The target is a Clp ATPase C-terminal domain-containing protein from Pentapetalae: MNRIDEYIVFQPLDLKAISKIVEFQMGRVKKMLEQKKMNLEYTKEALDLLAQLGFDPNNGARPVKRVIQEIVKKEISLKLLKGEFAEEDTILLDVDQTNNKLVIKKLEIDNAQVEEMVA

The starting binder is a nanobody: EVQLVESGGGLVEAGGSLRLSCVASGLTISDYAMAWFRQVPGQEREFVSHISLFTGNTYYADSVKGRFTISRDNAKNAMYLQMNELKPDDTAVYYCAADERGVFNKGRVEEADFWGQGTQVTVSS

Structure prediction before any mutation:
């Protein structure tokens, strides 16, 4: 078989679709936390990292649901058992850019200072 | 060109109400976390309120909680701040901000992608 359509450019639309699946699964985590009187937030960086972790084109796709179960739900459950969060807290999923790994911390919004945007 | 344009500021007596508007052009507000900040001359900008991108949750500084309400209208590409029971301490220039990272958190507020020019709110006693 000798057809030029075998050179079809692979496109990154898989990441956009995976990101929407991650958003859906994170909505389930949020709902679970609401039953414990807590809330969930996450950054775009965390969403992007979870999407990357759920994508593996060479060994079959690892289900996004499993990634969230093993990484997000397990780590949140451990911190809850250790008493690191209380009712009314918002749990923030972010990325430690130095180690390129998910971090789970308490969302804190207070009198943060805002610098002028200067080149 | 991205622009965020605030309006609705003015002079009001203590106990009064104002509604601020932030209309965006060159971006779609439903793709951003949206926030209000305020600044008194000679002081740093302070957080007032935000709506997070992915969850749509709203957050308020303790000083305005229960008095201010943030909202948005995606069809008009606009965000609003309803300010009730205004106090002289609310006097400031109010700015809207947009951030593609999806949430405003302590230590990240200085990284907002876009800022408006501000609208003055003055509350007299």
């Amino acid at each position: 078989m000798n057809r030029i359509d075998e050179y079809i450019v692979f496109q990154p639309l898989d990441l956009k679709a995976i990101s929407k699946i991650v958003e859906f699964q994170m909505g389930r985590v949020k709902k679970m936390l609401e039953q414990k009187k807590m809330n969930l937030e996450y950054t775009k960086e965390a969403l992007d990292l979870l999407a990357q972790l759920g994508f593996d084109p060479n060994n079959g796709a690892r289900p996004v649901k499993r990634v969230i179960q093993e990484i997000v739900k397990k780590e949140i459950s451990l911190k809850l058992l250790k008493g690191e969060f209380a009712e009314e807290d918002t749990i923030l999923l972010d990325v430690d850019q130095t180690n390129n790994k998910l971090v789970i911390k308490k969302l804190e919004i207070d009198n943060a200072q805002v610098e002028e945007m200067v080149a | 060109e991205v622009q965020l344009v605030e309006s609705g500021g003015g002079l009001v007596e203590a106990g009064g109400s104002l509604r601020l508007s932030c209309v965006a052009s060159g971006l779609t507000i439903s793709d951003y976390a949206m926030a209000w900040f305020r600044q008194v001359p000679g002081q740093e900008r302070e957080f007032v309120s935000h709506i997070s991108l992915f969850t749509g949750n709203t957050y308020y500084a303790d000083s305005v909680k229960g008095r201010f309400t943030i909202s948005r209208d995606n069809a008009k590409n606009a965000m609003y701040l309803q300010m009730n029971e205004l106090k002289p301490d609310d006097t400031a220039v109010y700015y809207c901000a947009a951030d593609e990272r999806g949430v405003f958190n302590k230590g990240r507020v200085e990284e907002a992608d876009f800022w408006g020019q501000g609208t003055q709110v003055t509350v007299s006693s």

Numbering runs sequentially along each chain, with no antibody scheme. Every structure and outcome here is computed, and nothing has been measured at the bench.

The site centers on a target strand carrying Glu41, which hydrogen-bonds to Ser52, Thr55, Asn57 and Tyr59 of the binder's CDR2 loop. Next door, binder Phe54 lies against the target's Glu23, Tyr42, Lys44 and Leu47. CDR3 makes backbone hydrogen bonds with target Lys44 and Glu108 and covers target Leu92 and Leu107, while the framework meets the target's Ile109 and the helix beyond it.

In round 1, with Ser52Arg, Tyr59His, Arg101Lys and Val103Ile, predicted binding is far worse. The variant cannot be placed reliably, so there are no new contacts to read. Ser52 and Tyr59 both bond to target Glu41 in the starting design, and disturbing that cluster is a plausible cause, though no single mutation can be blamed.

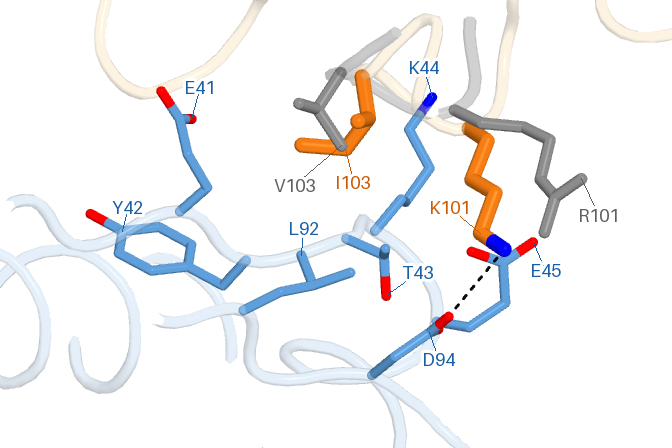
Arg101Lys and Val103Ile near target Glu41, Thr43 and Glu45, with old side chains gray, new ones orange and target residues blue. Only one of the repeated predictions is pictured each time, with dashes for its possible hydrogen bonds; the text follows the consensus of the predictions, so the two can differ.

Round 2 swaps Thr55Ser and Arg101Glu into the current lead, still the starting design, and modelled binding weakens. Serine keeps the hydrogen bond to target Glu41 but stops packing against it. Glu101 keeps the backbone bond to target Lys44, yet replaces a salt bridge to target Glu45 with a like charge, which probably repels.

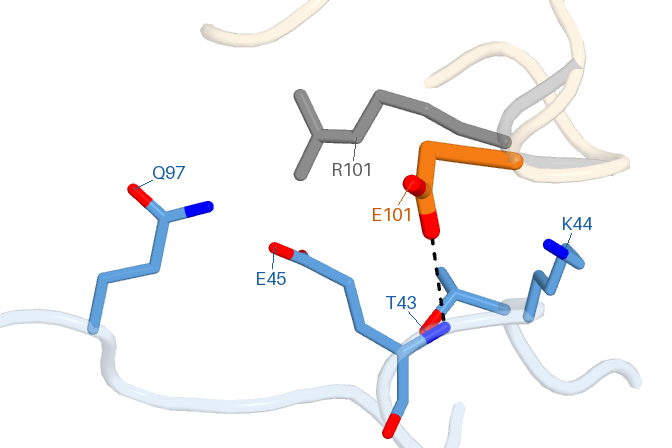
Arg101Glu beside target Lys44 and Glu45.

In round 3, the predicted effect of His50Lys, Phe54Gly, Asn57Leu and Arg101Lys is strongly detrimental. No dependable complex emerges. Glycine has no side chain to cover target Tyr42 and Leu47, and leucine cannot reproduce asparagine's hydrogen bond to target Glu41, so either loss could contribute.

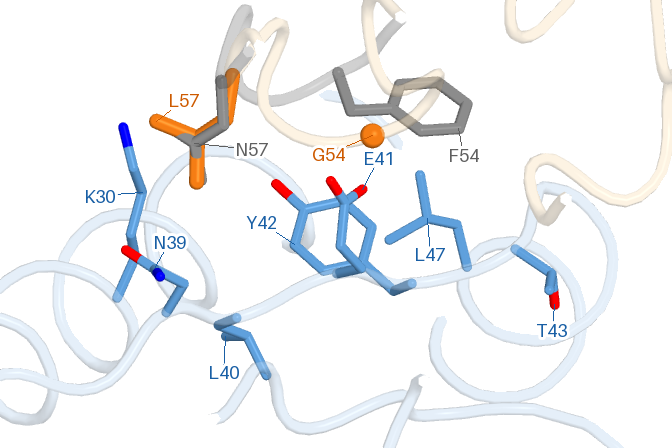
Phe54Gly and Asn57Leu near target Lys30, Glu41, Tyr42 and Leu47.

Under Asn105Tyr and Gly107Pro in round 4, computed binding is better, and this variant becomes the current lead. Tyr105 gives up asparagine's bond to the backbone of target Glu108, but still rests on target Leu92 and Leu107, adds target Thr43 and hydrogen-bonds to target Asp94. A ring tipped with a hydroxyl seems suited to a nonpolar patch edged by an acid. Binder position 107 makes no lasting contact either way, but proline may stiffen the loop and the binder shifts on the target, so the credit cannot be divided.

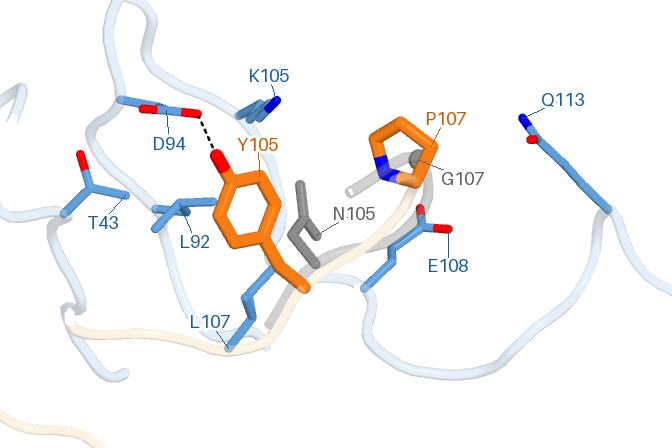
Asn105Tyr and Gly107Pro with target Thr43, Leu92, Asp94 and Leu107.

Round 5 introduces Phe54Arg and Glu110Ile, which sharply impair predicted binding. Arg54 still touches the target's Tyr42, Lys44 and Leu47 but loses its Glu23 and Thr43. A positive charge probably sits poorly on a partly nonpolar surface beside a lysine. Binder position 110 has no stable contact before or after, although an indirect effect is possible.

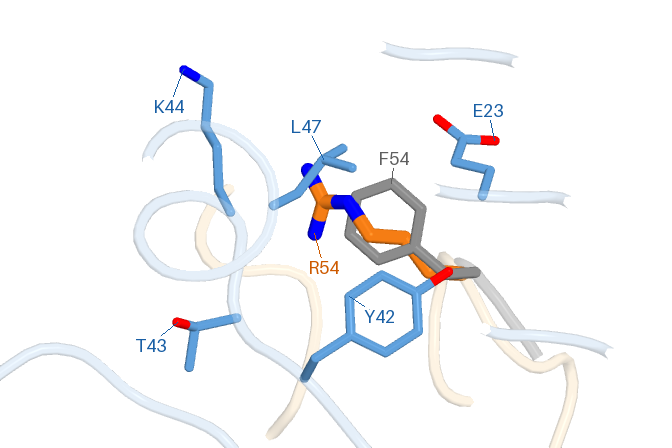
Phe54Arg among target Glu23, Tyr42, Lys44 and Leu47.

In round 6, the effect of Phe54Trp and Val109Tyr on modelled binding is unfavorable. Tryptophan keeps most of phenylalanine's partners, losing target Thr43. Tyr109 leans on target Ile109, which valine only grazes, and binder Arg108 gains a salt bridge to target Glu45. These contacts do not readily explain the decline, though the larger rings may fit awkwardly.

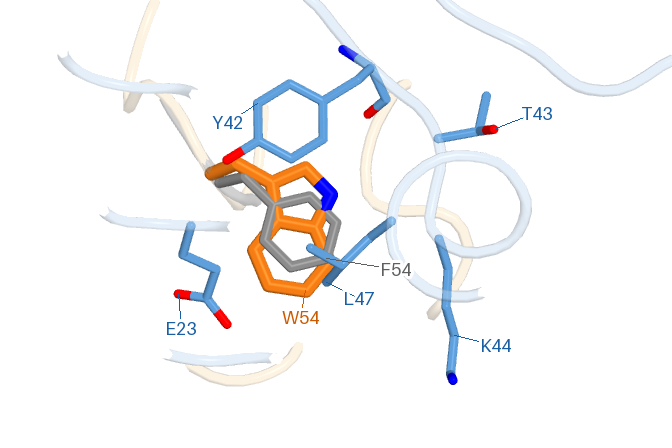
Phe54Trp against target Glu23, Tyr42, Lys44 and Leu47.

With Lys106Thr and Val109Leu in round 7, predicted binding improves, and both mutations join the current lead. Thr106 preserves the backbone pairing with target Glu108 and adds hydrogen bonds to the target backbone at Glu108 and Asp110, as a short hydroxyl side chain is well placed to do. Leu109 reaches target Ile109 more fully than valine, and binder Glu46 now touches target Asn111. Either mutation could account for the gain.

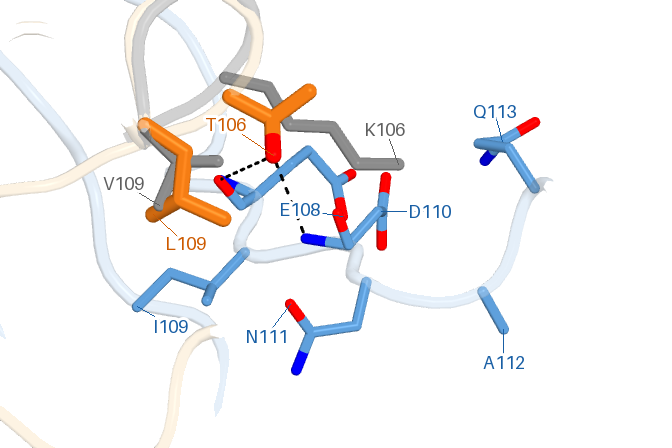
Lys106Thr and Val109Leu along target Glu108, Ile109 and Asp110.

Swapped into the current lead in round 8, Phe54Val and Tyr105Phe greatly weaken computed binding. Valine loses target Lys44, while Phe105 keeps target Leu92 but loses target Thr43 and the hydrogen bond to target Asp94. A new contact between binder Thr55 and target Tyr42 does not compensate. The tyrosine hydroxyl looks valuable, but the shorter side chain at 54 may share the blame.

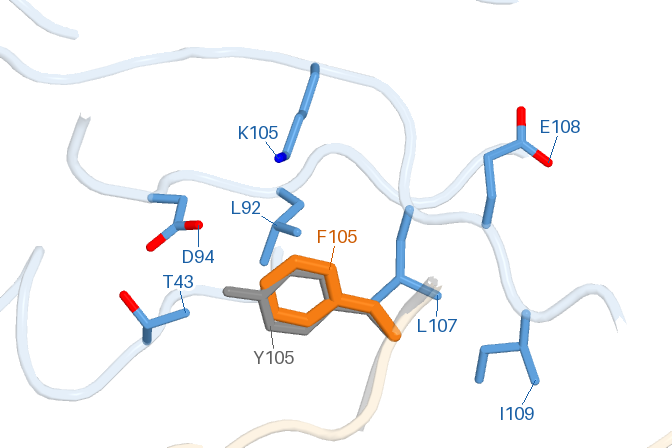
Tyr105Phe near target Thr43, Leu92 and Asp94.

In round 9, the expected effect of Thr106Tyr and Leu109Ser on binding is detrimental. Tyr106 retains the backbone pairing and touches target Asn111, but lacks threonine's extra bonds to the target backbone. Ser109 lets go of target Ile109. Elsewhere, binder Glu46 and Phe47 lose their hold on target Asn111, and binder Asp62 comes near the like-charged target Asp110, suggesting that this whole flank is unsettled.

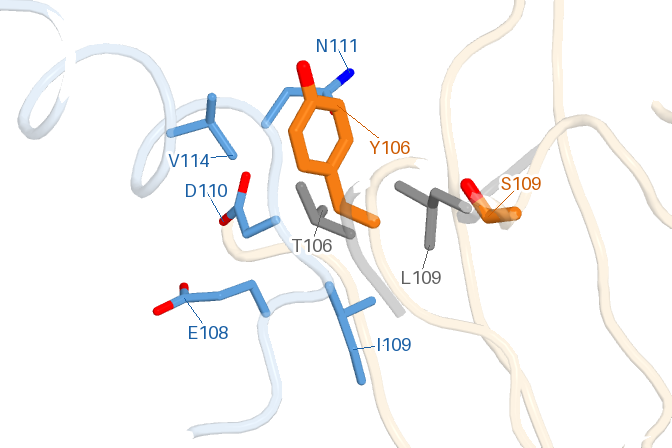
Thr106Tyr and Leu109Ser beside target Glu108, Ile109, Asp110 and Asn111.

Under Ser52Asn and Phe54Pro in round 10, predicted binding is much worse, and the binder's placement becomes uncertain. Asparagine may not fit where serine bonds to target Glu41. Proline removes the aromatic ring from target Tyr42 and Leu47 and could also distort CDR2.

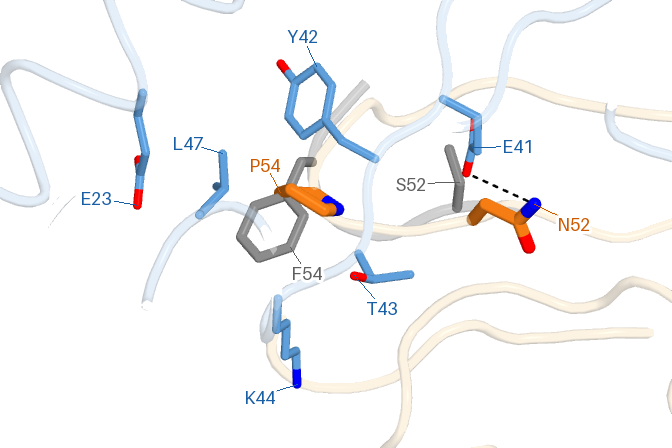
Ser52Asn and Phe54Pro near target Glu41, Tyr42 and Leu47.

Round 11 puts Arg101Glu and Phe104His into the current lead, severely impairing modelled binding. In the lead, Arg101 contacts target Lys44 and Glu45, while Phe104 only brushes target Ile109. The variant yields no trustworthy complex. Repulsion from target Glu45 would agree with round 2, but neither round tests Arg101Glu alone.

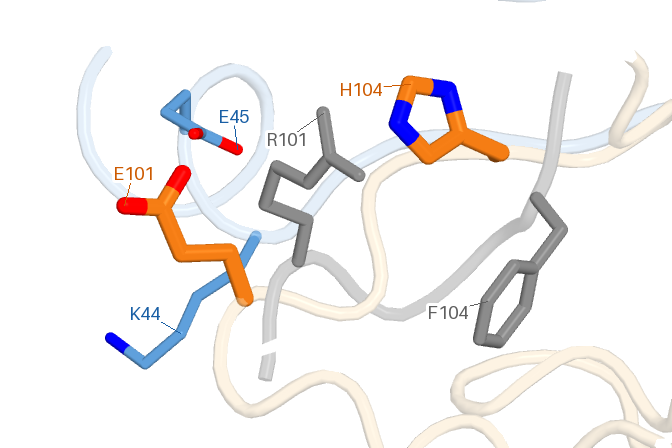
Arg101Glu and Phe104His near target Lys44 and Glu45, with the variant overlaid on the earlier design's pose.

In round 12, the predicted effect of Thr55Ile and Val103Leu is roughly neutral, and neither is kept. Ile55 trades the hydrogen bond to target Glu41 for added packing on target Leu40 and Tyr42. Leu103 stays on target Glu41 and exchanges target Thr43 for Leu92. New nonpolar contact may offset the lost bond.

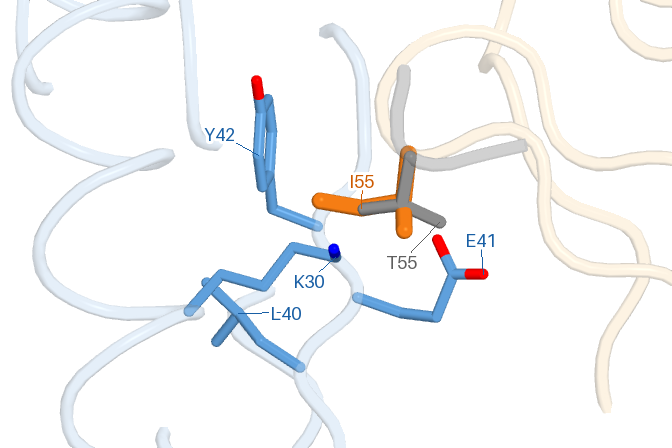
Thr55Ile against target Lys30, Leu40, Glu41 and Tyr42.

With Thr28Ser, Phe54Leu, Glu100Asn and Glu110Arg in round 13, computed binding is better, and all four pass into the current lead. Leu54 keeps only target Tyr42 and Leu47, but its neighbors gain: Thr55 meets target Tyr42, and Asn57 bonds to target Lys30 and the backbone of target Leu40. Perhaps leucine lets CDR2 settle closer. Arg110 bonds to the backbone of target Asn111, where glutamate had no regular partner. Binder position 28 stays out of contact and position 100 still just skims target Lys44. Shedding negative charge may also suit this acidic site, but no mutation is isolated.

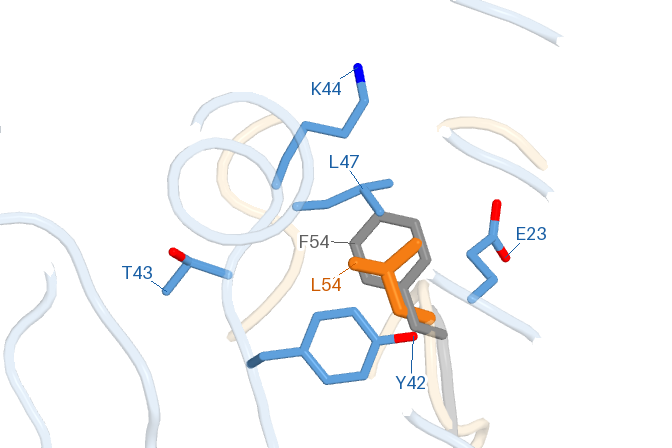
Phe54Leu with target Glu23, Tyr42, Lys44 and Leu47.

Round 14 brings in Tyr59Glu, Val103Met, Thr106Tyr and Arg110Asn, and predicted binding falls steeply. Without a reliable placement, only the old contacts offer clues. Tyr59 bonds to target Glu41 and covers target Leu107 and Ile109, so glutamate there would set acid against acid. The other mutations put at risk the packing of Val103 and the bonds from Thr106 and Arg110 to the target backbone.

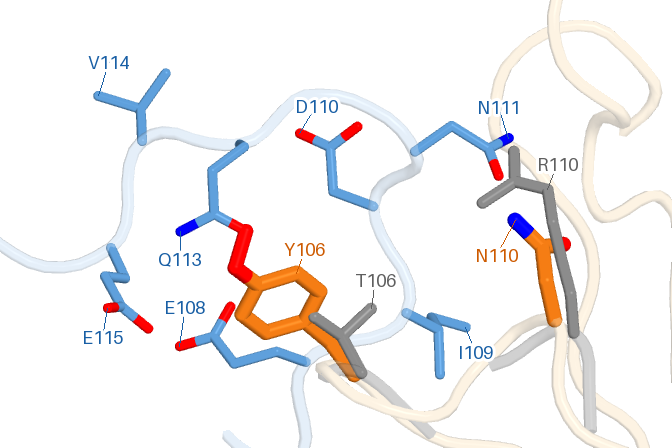
Thr106Tyr and Arg110Asn near target Glu108, Asp110, Asn111 and Gln113.

In round 15, the effect of Leu53Glu and Tyr59Lys on computed binding is unfavorable. Glu53 forms a salt bridge with target Lys44, which leucine hardly reaches, and binder Asp31 gains a backbone hydrogen bond with the same lysine. Lys59 keeps target Ile109 and bonds to target Thr90, but abandons target Glu41 and Leu107. Tyrosine's contacts may well be worth more than the new polar ones.

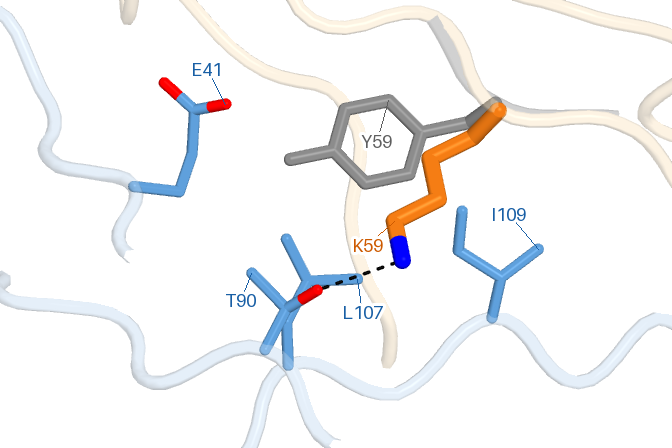
Tyr59Lys among target Glu41, Thr90, Leu107 and Ile109.

Under Tyr105Gly and Thr106Arg in round 16, modelled binding is far worse. Glycine vacates the patch formed by target Thr43, Leu92 and Asp94. Arg106 keeps the backbone pairing but exchanges threonine's extra hydrogen bonds for salt bridges to target Asp110 and Glu116. Binder Leu53, Tyr59 and Asn100 pick up contacts, while Phe47, Leu109 and Arg110 lose ones with target Asn111 or Ile109. Again, added salt bridges apparently cannot cover the losses.

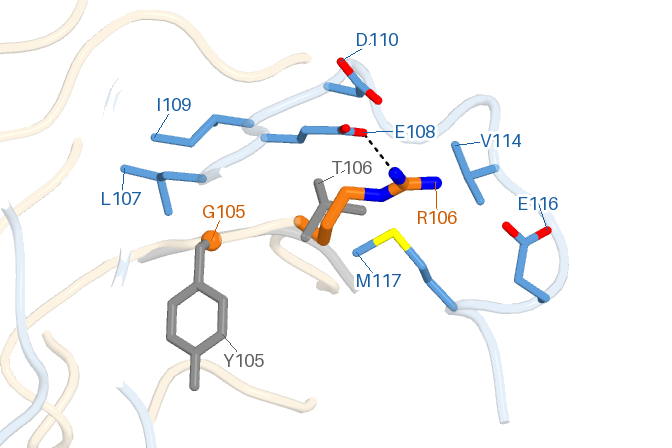
Tyr105Gly and Thr106Arg beside target Leu107, Glu108, Asp110 and Glu116.

Swapped into the current lead in round 17, Leu54Val and Thr55Phe impair predicted binding. Valine holds target Tyr42 but no longer reaches target Leu47. Phe55 adds packing on target Leu40 and loses the bond to target Glu41, while binder Asn57 loses its bond to the target backbone. Since isoleucine at 55 gave up the Glu41 bond in a neutral round, the ring's bulk or valine's shortness seems a likelier cause than that bond alone.

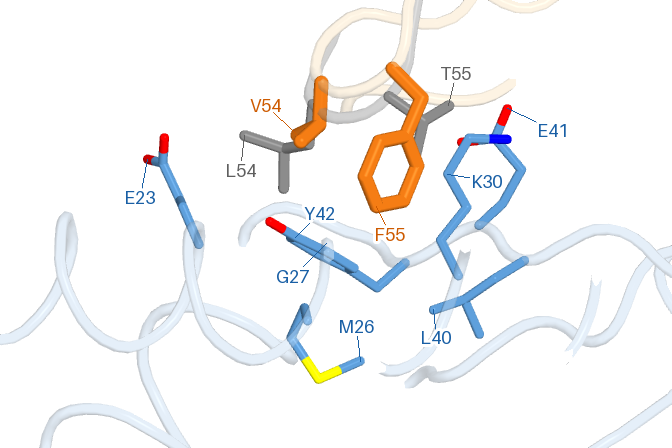
Leu54Val and Thr55Phe near target Lys30, Leu40, Glu41 and Tyr42.

The best design overall is the lead from round 13: EVQLVESGGGLVEAGGSLRLSCVASGLSISDYAMAWFRQVPGQEREFVSHISLLTGNTYYADSVKGRFTISRDNAKNAMYLQMNELKPDDTAVYYCAADNRGVFYTPRLREADFWGQGTQVTVSS

It carries Thr28Ser, Phe54Leu, Glu100Asn, Asn105Tyr, Lys106Thr, Gly107Pro, Val109Leu and Glu110Arg. It is predicted to bind far better than the starting nanobody, and its interface is modelled with confidence.

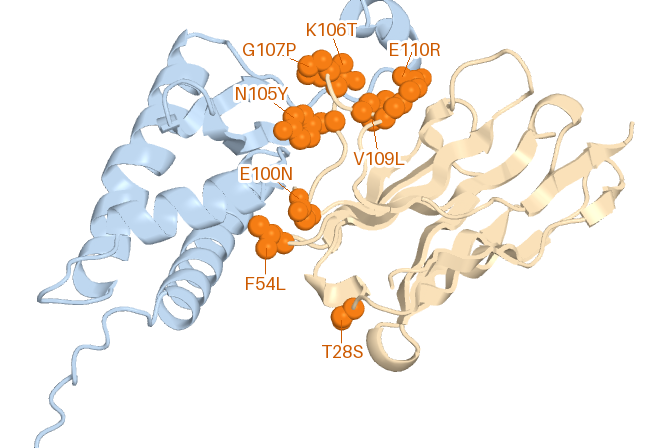
The whole final complex, with the target pale blue, the binder pale orange and side chains that differ from the start shown as orange spheres.

Because the mutations always arrive in groups, the lessons for individual positions are inferences. In CDR2, the predictions favor hydrogen-bond donors around the target's Glu41 strand: a small serine at 52, asparagine at 57, and tyrosine at 59, whose ring also covers target Leu107 and Ile109. Threonine suits position 55, where isoleucine appears tolerable. Position 54 does best with a moderately sized hydrophobic side chain, leucine or phenylalanine, over target Tyr42 and Leu47.

In CDR3, they favor arginine at 101, with its backbone bonded to target Lys44, an aliphatic residue such as valine at 103, and tyrosine at 105 spanning target Leu92 and Asp94. Threonine at 106 and arginine at 110 bond to the target backbone, while leucine at 109 covers target Ile109.

The predictions argue against binder acids facing target Glu41 or Glu45, against glycine, proline, valine, arginine or tryptophan at 54, and against bulky replacements at 106. They also discourage giving up the tyrosine at 59 or 105, even for a salt bridge nearby. What they favor on this target is a close-fitting binder that pairs nonpolar packing with well-placed hydrogen bonds.